Researcher: How does a small helical binder grip a site where acidic side chains sit among nonpolar patches and exposed backbone? The target is a redox-active protein from the Asgard group, possibly a single domain of it.

Target sequence: MSDIINEAKKYWENGFNCSQAAACGILDYYGYKQQSNVLKKALLPFGGGIGERSICGSLTGALAGLSSILHERGIEKDTIYKMTKKLKERFKEEIGTLYCKEILLEFTLPDGSIEFNTPGRRKTCDNTVFQAVSIVKEIIDAL

Starting binder, 63 residues: NVTKAEYIPVRREQRYYLRRAAYWRKKEGPGAPPSPEEREDARQAARLTAILDTPDYRRAAAQ

In silico complex, binder last:
């Protein structure tokens, strides 16, 4: 039995950004391959906090994947908002913030550039992907 | 009481200032006196290190 982190790794380790990896890993794990193929295309611009170091791509991808599954299962709109709010709250608890710029603060040099090609930065971003998909799994499994 | 969500940003900021101080040290050279930039970033790193060393923050770090 594959776990949800391994499903996300199939994308994350093969040239896909954090938003694509989180969404597609979640959707593949639960067997929503058609939706996974759609979001793989749609979420390309969401990497790097939509290119602005804004909301972490792992979180945007996880939100998209979670909402897609809840809709497919016939969950009402108000409940979907409640569950996606729980995802955001849990992500902030585990990661300390929602924002890419803040997550990567310690890798930011005085000139404002970010040291992307370091093991520490890669491990930090790995953790955002893995935490995001793990939280979604907890939410879905509790249904 | 200090939560995990409160601890993590403080730890990140402390590491940020440590890395900045190291950046200035490397740019200045090992034998050069510290620049004002290095001194300020080192001072902030020390302040945050002291906060992280308090019992409440040590407990949060262990979670």
């Amino acid at each position: 039995m594959s776990d949800i982190i391994n499903e996300a790794k199939k994308y994350w380790e093969n040239g896909f950004n954090c938003s694509q990896a989180a969404a597609c890993g979640i959707l593949d794990y639960y067997g929503y391959k058609q939706q996974s193929n759609v979001l793989k295309k749609a979420l390309l611009p969401f990497g790097g906090g939509i290119g602005e170091r804004s909301i972490c791509g792992s979180l945007t991808g996880a939100l998209a994947g979670l909402s897609s599954i809840l809709h497919e299962r016939g969950i009402e709109k108000d409940t979907i908002y409640k569950m996606t709010k729980k995802l955001k709250e849990r992500f902030k608890e585990e990661i300390g913030t929602l924002y890419c710029k803040e997550i990567l603060l310690e890798f930011t040099l005085p000139d404002g550039s970010i040291e992307f090609n370091t093991p520490g930065r890669r491990k930090t971003c790995d953790n955002t992907v893995f935490q995001a998909v793990s939280i979604v799994k907890e939410i879905i499994d509790a249904l | 009481n200090v939560t995990k969500a409160e601890y993590i940003p403080v730890r990140r900021e402390q590491r940020y200032y440590l890395r900045r101080a190291a950046y200035w040290r490397k740019k200045e050279g090992p034998g050069a006196p510290p620049s004002p930039e290095e001194r300020e970033d080192a001072r902030q790193a020390a302040r945050l290190t002291a906060i992280l060393d308090t019992p409440d923050y040590r407990r949060a770090a262990a979670q």

Modeller: The binder's first helix lies across target helices and loops. Binder Lys4 pairs with target Glu94, Ile8 and Pro9 rest on Gly96, and Arg12 hydrogen-bonds to the backbone of Ile95. Further along, binder Arg15 and Arg19 meet target Glu106, Tyr16 covers Leu105, and Tyr23 and Trp24 lean on Pro110. Residues we mention numbered above 90 are always the target's. All structures and outcomes here are computed, and none is measured.

Researcher: What happens with I8K, R12K, R15H and Y23M together in that helix?

Modeller: That is a large predicted loss, with no reliable placement on the target. The changes put a charge where Ile8 touched Ile95 and Gly96, replace the arginines facing Ile103 and Glu106, and take a ring off Pro110. Any of them could be responsible.

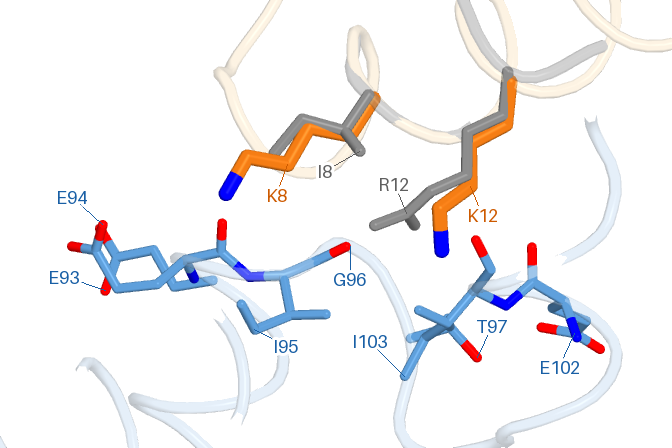
R12K and I8K laid onto the earlier pose near target Ile95, Gly96 and Ile103, with old side chains gray, new ones orange and target residues blue. In every panel, a dashed line is a polar contact in that particular model; only those that persist from model to model count as bonds in the text.

Researcher: And P9Q alone?

Modeller: It is predicted to be advantageous and becomes the current lead. Pro9 only rested on Gly96, whereas Gln9 also touches Thr97 and hydrogen-bonds to Glu102. Binder Ala5 now meets Gly96, and Arg12 adds a bond to the Ile103 backbone. Glutamine offers a polar group that proline lacks, and it may also let the helix settle more regularly.

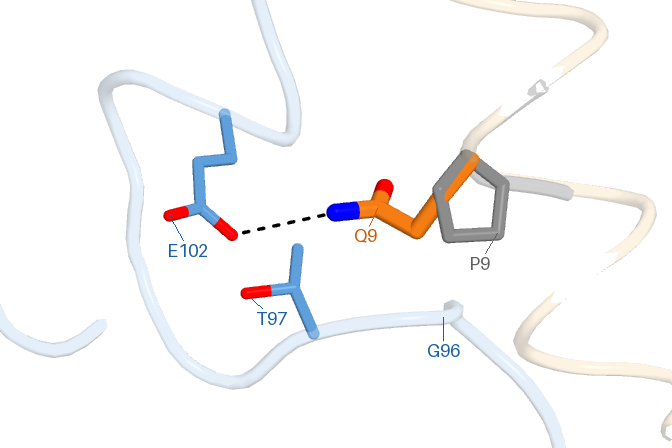
P9Q with target Gly96, Thr97 and Glu102.

Researcher: What about adding E13L, Y16H, R19M and Y23A?

Modeller: The calculation strongly disfavors them, and the binding mode becomes uncertain. Glu13 only grazed Leu105, but Tyr16 covered Leu105 and Thr108, and Tyr23 covered Pro110. Arg19 bonded to the Glu106 backbone and, in the current lead, pairs with Glu115. Methionine's side chain can do neither, though the blame cannot be divided.

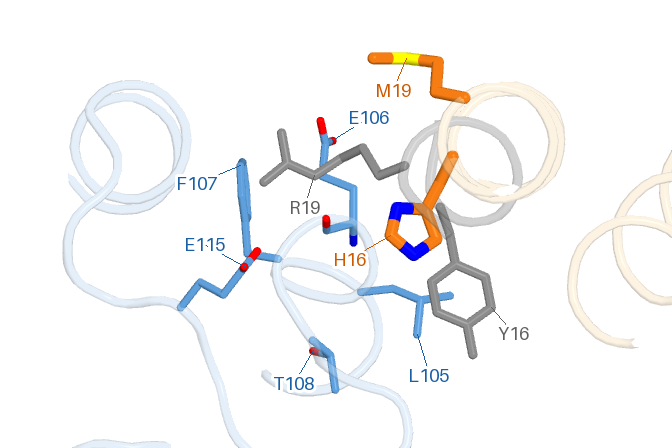
Y16H and R19M with target Leu105, Glu106, Thr108 and Glu115.

Researcher: Does A42R, in the binder's second helix, matter?

Modeller: It is predicted to be harmless, with no real gain, so it is not kept. Neither alanine nor arginine makes lasting contact with the target there, and the added charge presumably has no acidic partner on it within reach.

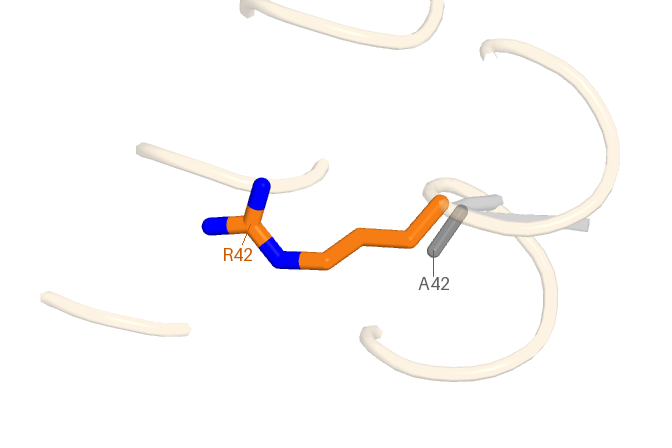
A42R, with no target residue close enough to draw.

Researcher: How does R12W fare?

Modeller: It is predicted to be severely damaging, leaving no convincing complex. Arg12 lay against Ile103 and hydrogen-bonded to the backbones of Ile95 and Ile103. Arginine carries several donors on a flexible stalk, which suits backbone carbonyls, and a rigid, bulky indole probably cannot reproduce that fit.

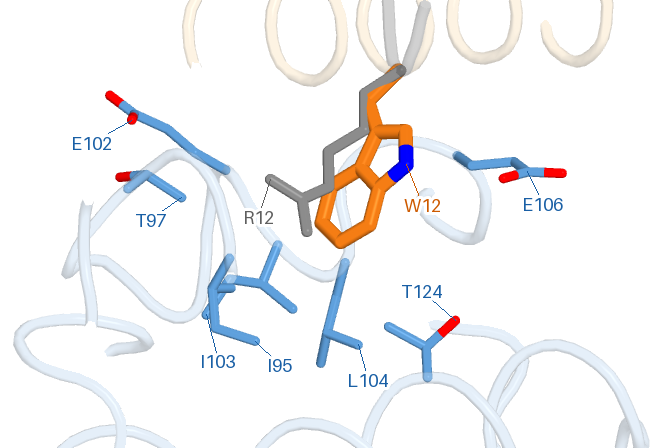
R12W with target Ile95, Thr97, Glu102 and Ile103.

Researcher: What about R19S with W24D?

Modeller: The pair is a predicted loss. Ser19 keeps the bond to the Glu106 backbone but gives up arginine's salt bridge to Glu115 and its contact with Glu106 and Phe107. Asp24 leaves Pro110, where tryptophan offered a broad nonpolar face. Elsewhere, Gln9 loses its bond to Glu102 and Tyr16 slips off Thr108. Either change could account for the result.

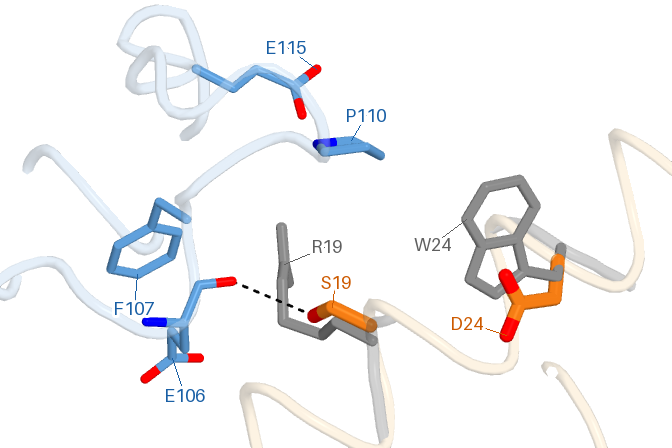
R19S and W24D with target Glu106, Phe107, Pro110 and Glu115.

Researcher: And Y7G with Y16L?

Modeller: This mutant is favored by the calculation and becomes the current lead. Position 7 makes no sustained target contact before or after. Leu16 keeps tyrosine's contacts with Leu105 and Thr108 and adds Glu106, while Arg12 gains Leu105. That comes despite Lys4 packing less against Glu94, and Gln9 losing Gly96 and its bond to Glu102. A compact aliphatic side chain may fit better beside Leu105, but Y7G could contribute too.

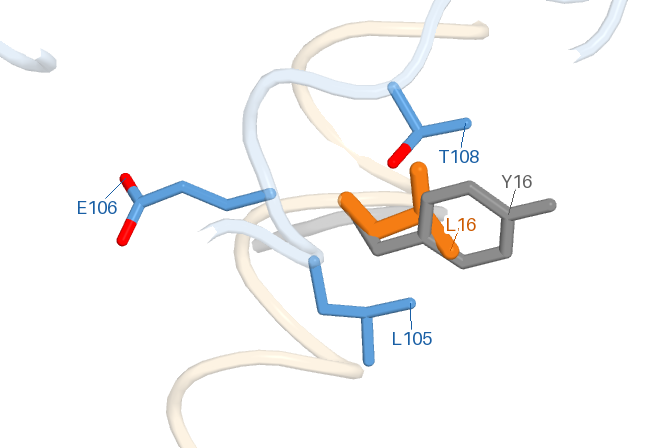
Y16L with target Leu105, Glu106 and Thr108.

Researcher: What does E37Q do?

Modeller: It is predicted to be tolerated, scarcely differing from the current lead, which stays. The change removes a negative charge from the second helix, where neither side chain settles against the target.

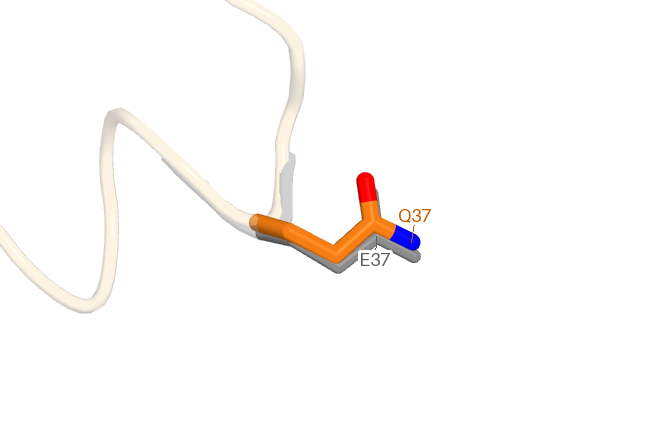
E37Q, with no target residue near enough to show.

Researcher: Suppose E37Q comes with R19N, E28N and R39I.

Modeller: That gives a predicted gain, and all four changes enter the current lead. Asn19 retains the bond to the Glu106 backbone, but arginine's contact with Glu106 and Phe107 and its salt bridge to Glu115 disappear. Leu16 also leaves Thr108. Positions 28, 37 and 39 stay clear of the target, so the contacts do not explain the improvement. They do suggest that the Glu115 salt bridge is dispensable here.

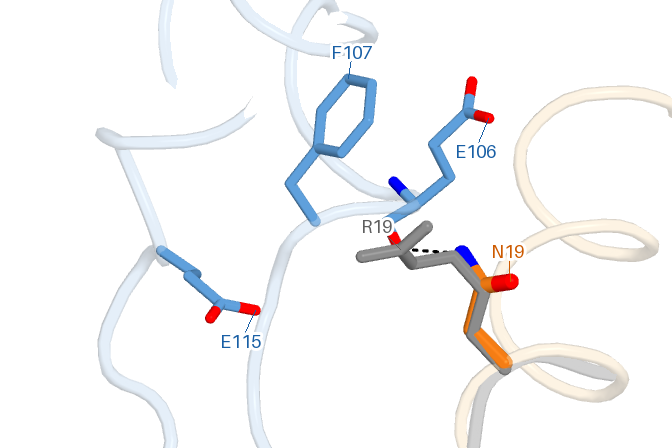
R19N with target Glu106, Phe107 and Glu115.

Researcher: What happens with R12A?

Modeller: It is predicted to be harmful. Ala12 still touches Leu105, but the contact with Ile103 and the backbone bonds to Ile95 and Ile103 are gone. Alanine does less damage than tryptophan did in an earlier lead, perhaps because it only removes interactions, while tryptophan also crowds the site.

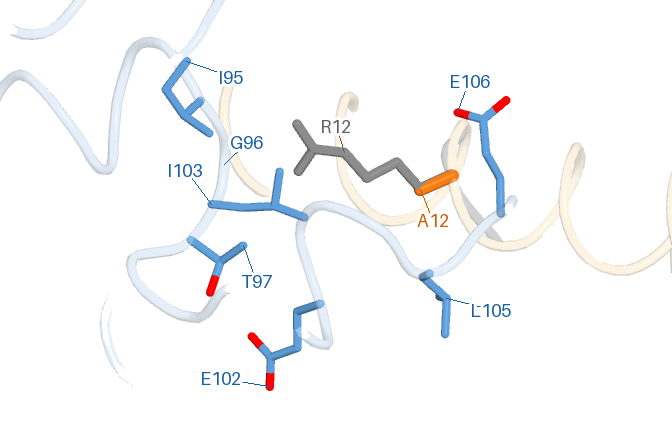
R12A with target Ile95, Ile103 and Leu105.

Researcher: How about Q9N, R12T, E13M and R15Y?

Modeller: The predicted loss is large, and no dependable pose emerges. In the current lead, Gln9 bonds to the Glu102 backbone, Arg12 bonds to the Ile95 and Ile103 backbones, Glu13 brushes Leu105, and Arg15 forms a salt bridge with Glu106. Shorter side chains at 9 and 12 may fall short of their partners, and tyrosine has no charge for Glu106. These effects cannot be separated.

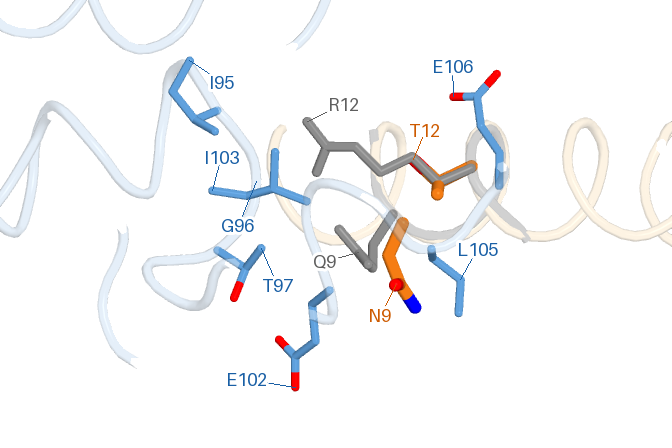
R12T and Q9N superposed on the earlier pose, with target Ile95, Glu102 and Ile103.

Researcher: And R12A paired with R15H?

Modeller: The calculation disfavors it, as it does R12A alone. Ala12 lacks the backbone bonds and only skims Leu105 and Glu106. His15 stays against Glu106, with a hydrogen bond replacing the salt bridge. Histidine can therefore engage that glutamate in the model, but it does not make up for losing Arg12.

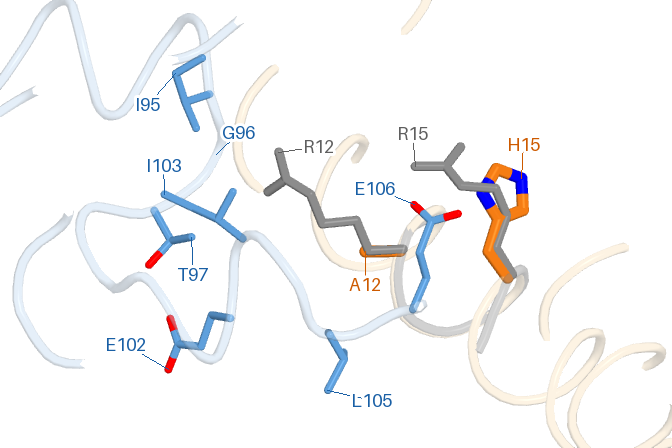
R12A and R15H with target Ile95, Ile103, Leu105 and Glu106.

Researcher: What do R15E and L16Q do?

Modeller: Together they are predicted to be very harmful, and the binder has no well-defined position. Glu15 would put a negative charge where arginine paired with Glu106, and Gln16 would put a polar amide where leucine lay on Leu105 and Glu106. Repulsion and weaker nonpolar packing are both plausible causes.

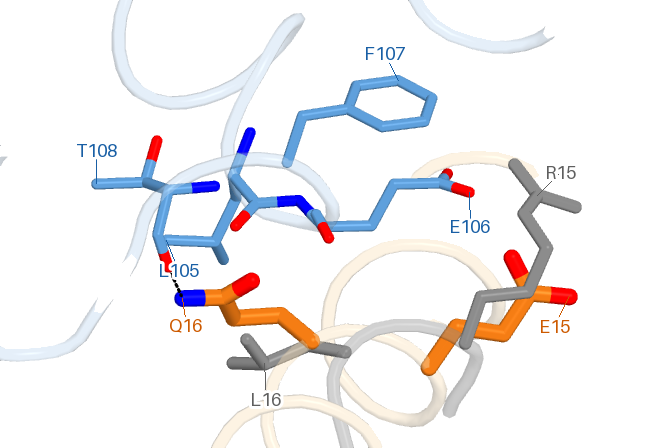
L16Q and R15E with target Leu105 and Glu106.

Researcher: What about A5G with N19Q?

Modeller: These bring a large predicted loss, with no trustworthy docking. Glycine removes the methyl group that Ala5 placed on Gly96, and it tends to loosen helices. Glutamine extends the amide with which Asn19 bonded to the Glu106 backbone. Length alone is a doubtful explanation, since both arginine and serine make that bond, and neither change is isolated.

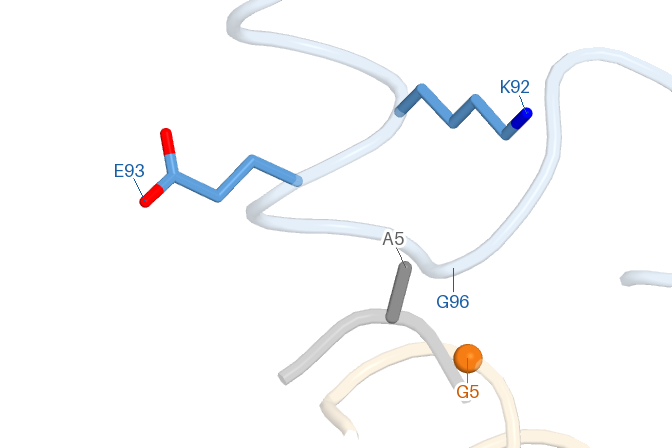
A5G laid onto the earlier pose, with target Lys92, Glu93 and Gly96.

Researcher: How does E13D compare?

Modeller: It is strongly disfavored by the calculation. Asp13 grazes Leu105 just as Glu13 did, and binder Tyr23 even gains contact with Leu109, so the contacts offer no explanation. Aspartate is a poorer helix former than glutamate, which might matter in the middle of the binding helix.

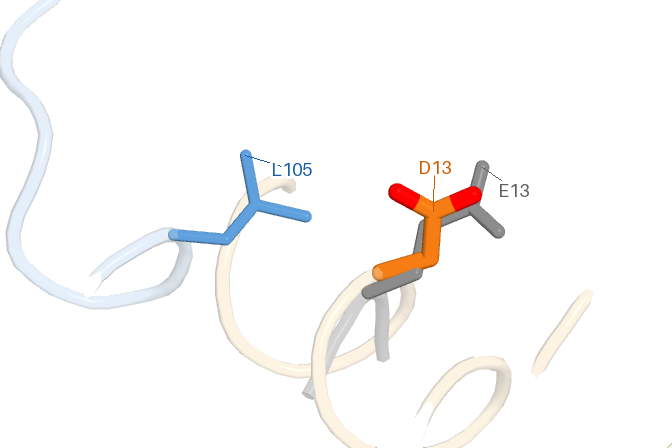
E13D with target Leu105.

Researcher: And E13D alongside Q9H, R12I and R20Q?

Modeller: That mutant is predicted to be highly damaging, with no credible bound arrangement. It replaces the glutamine bonded to Glu102 and the arginine that just brushes Pro110, while isoleucine's side chain cannot make Arg12's backbone bonds. E13D is already costly alone, so this says little about the others individually.

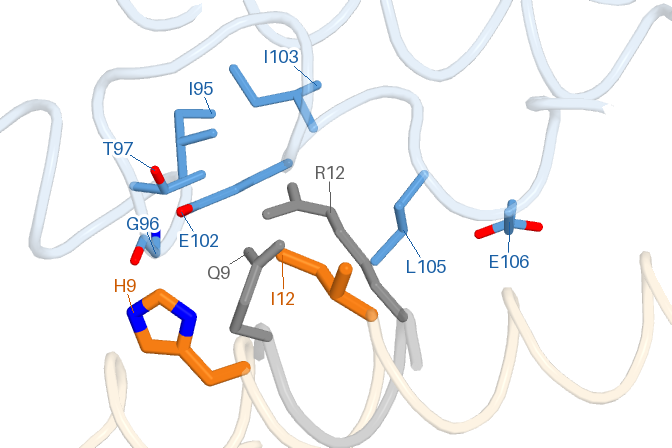
R12I and Q9H with target Ile95, Glu102 and Ile103.

Researcher: What about E13Y?

Modeller: Tyrosine there is a large predicted loss, even though it sits more fully against Leu105 than glutamate does. Both a smaller acid and a larger aromatic thus fare badly. Glu13 may support the binder's own helix or fold, but its target contacts do not reveal why it matters.

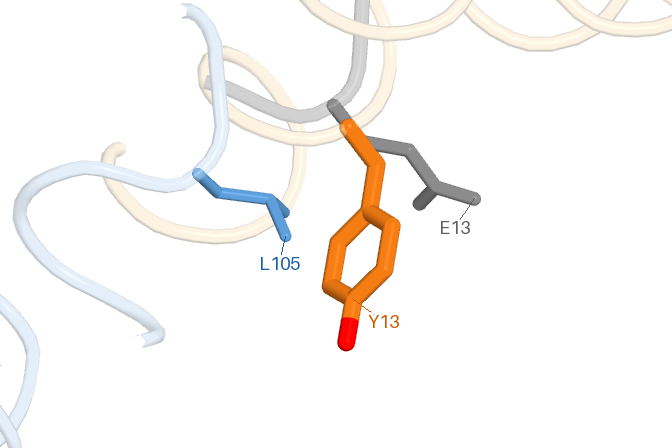
E13Y with target Leu105.

Researcher: And L16N with Y23R?

Modeller: The calculation heavily disfavors the pair and cannot place the binder with confidence. Leu16 lay on Leu105 and Glu106, and Tyr23 on Pro110. A small amide and a charged side chain probably suit those surfaces less well, though their separate costs are unknown.

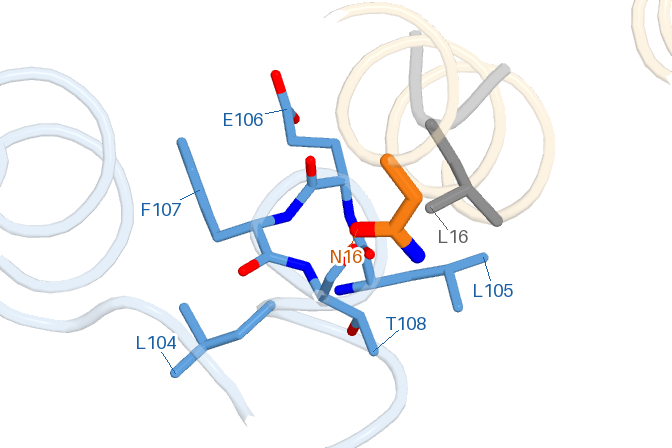
L16N superposed on the earlier pose, with target Leu105 and Glu106.

Researcher: Which design comes out best overall?

Modeller: The current lead, carrying Y7G, P9Q, Y16L, R19N, E28N, E37Q and R39I. It is a large predicted gain over the start, and its interface is modelled with confidence.

Final binder: NVTKAEGIQVRREQRLYLNRAAYWRKKNGPGAPPSPQEIEDARQAARLTAILDTPDYRRAAAQ

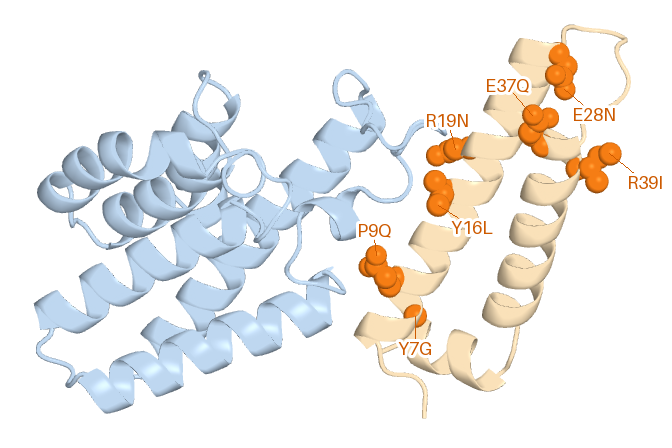
The final complex, with the target pale blue, the binder pale orange and side chains that differ from the start as orange spheres.

Researcher: So what does this target want from a binder?

Modeller: The predictions favor a helix that combines hydrogen bonds to the target backbone with nonpolar packing. Single changes give the firmest support to three binder residues: Arg12, which bonds to Ile95 and Ile103; Gln9, which reaches Glu102 as the starting proline does not; and Glu13, despite its slight contact with Leu105.

Evidence for the rest comes from grouped changes or the modelled interface. The favored design has Ala5 and Ile8 against Gly96, aliphatic Leu16 on Leu105, and the rings of Tyr23 and Trp24 on Pro110. Positively charged Lys4 and Arg15 meet Glu94 and Glu106, and Asn19 supplies a hydrogen bond to the Glu106 backbone.

The predictions argue against tryptophan or alanine at 12, and aspartate or tyrosine at 13. Less directly, they warn against an acid at 15, polar replacements at 16 and losing the rings beside Pro110. Single charge changes at 37 and 42, away from the target, make little predicted difference.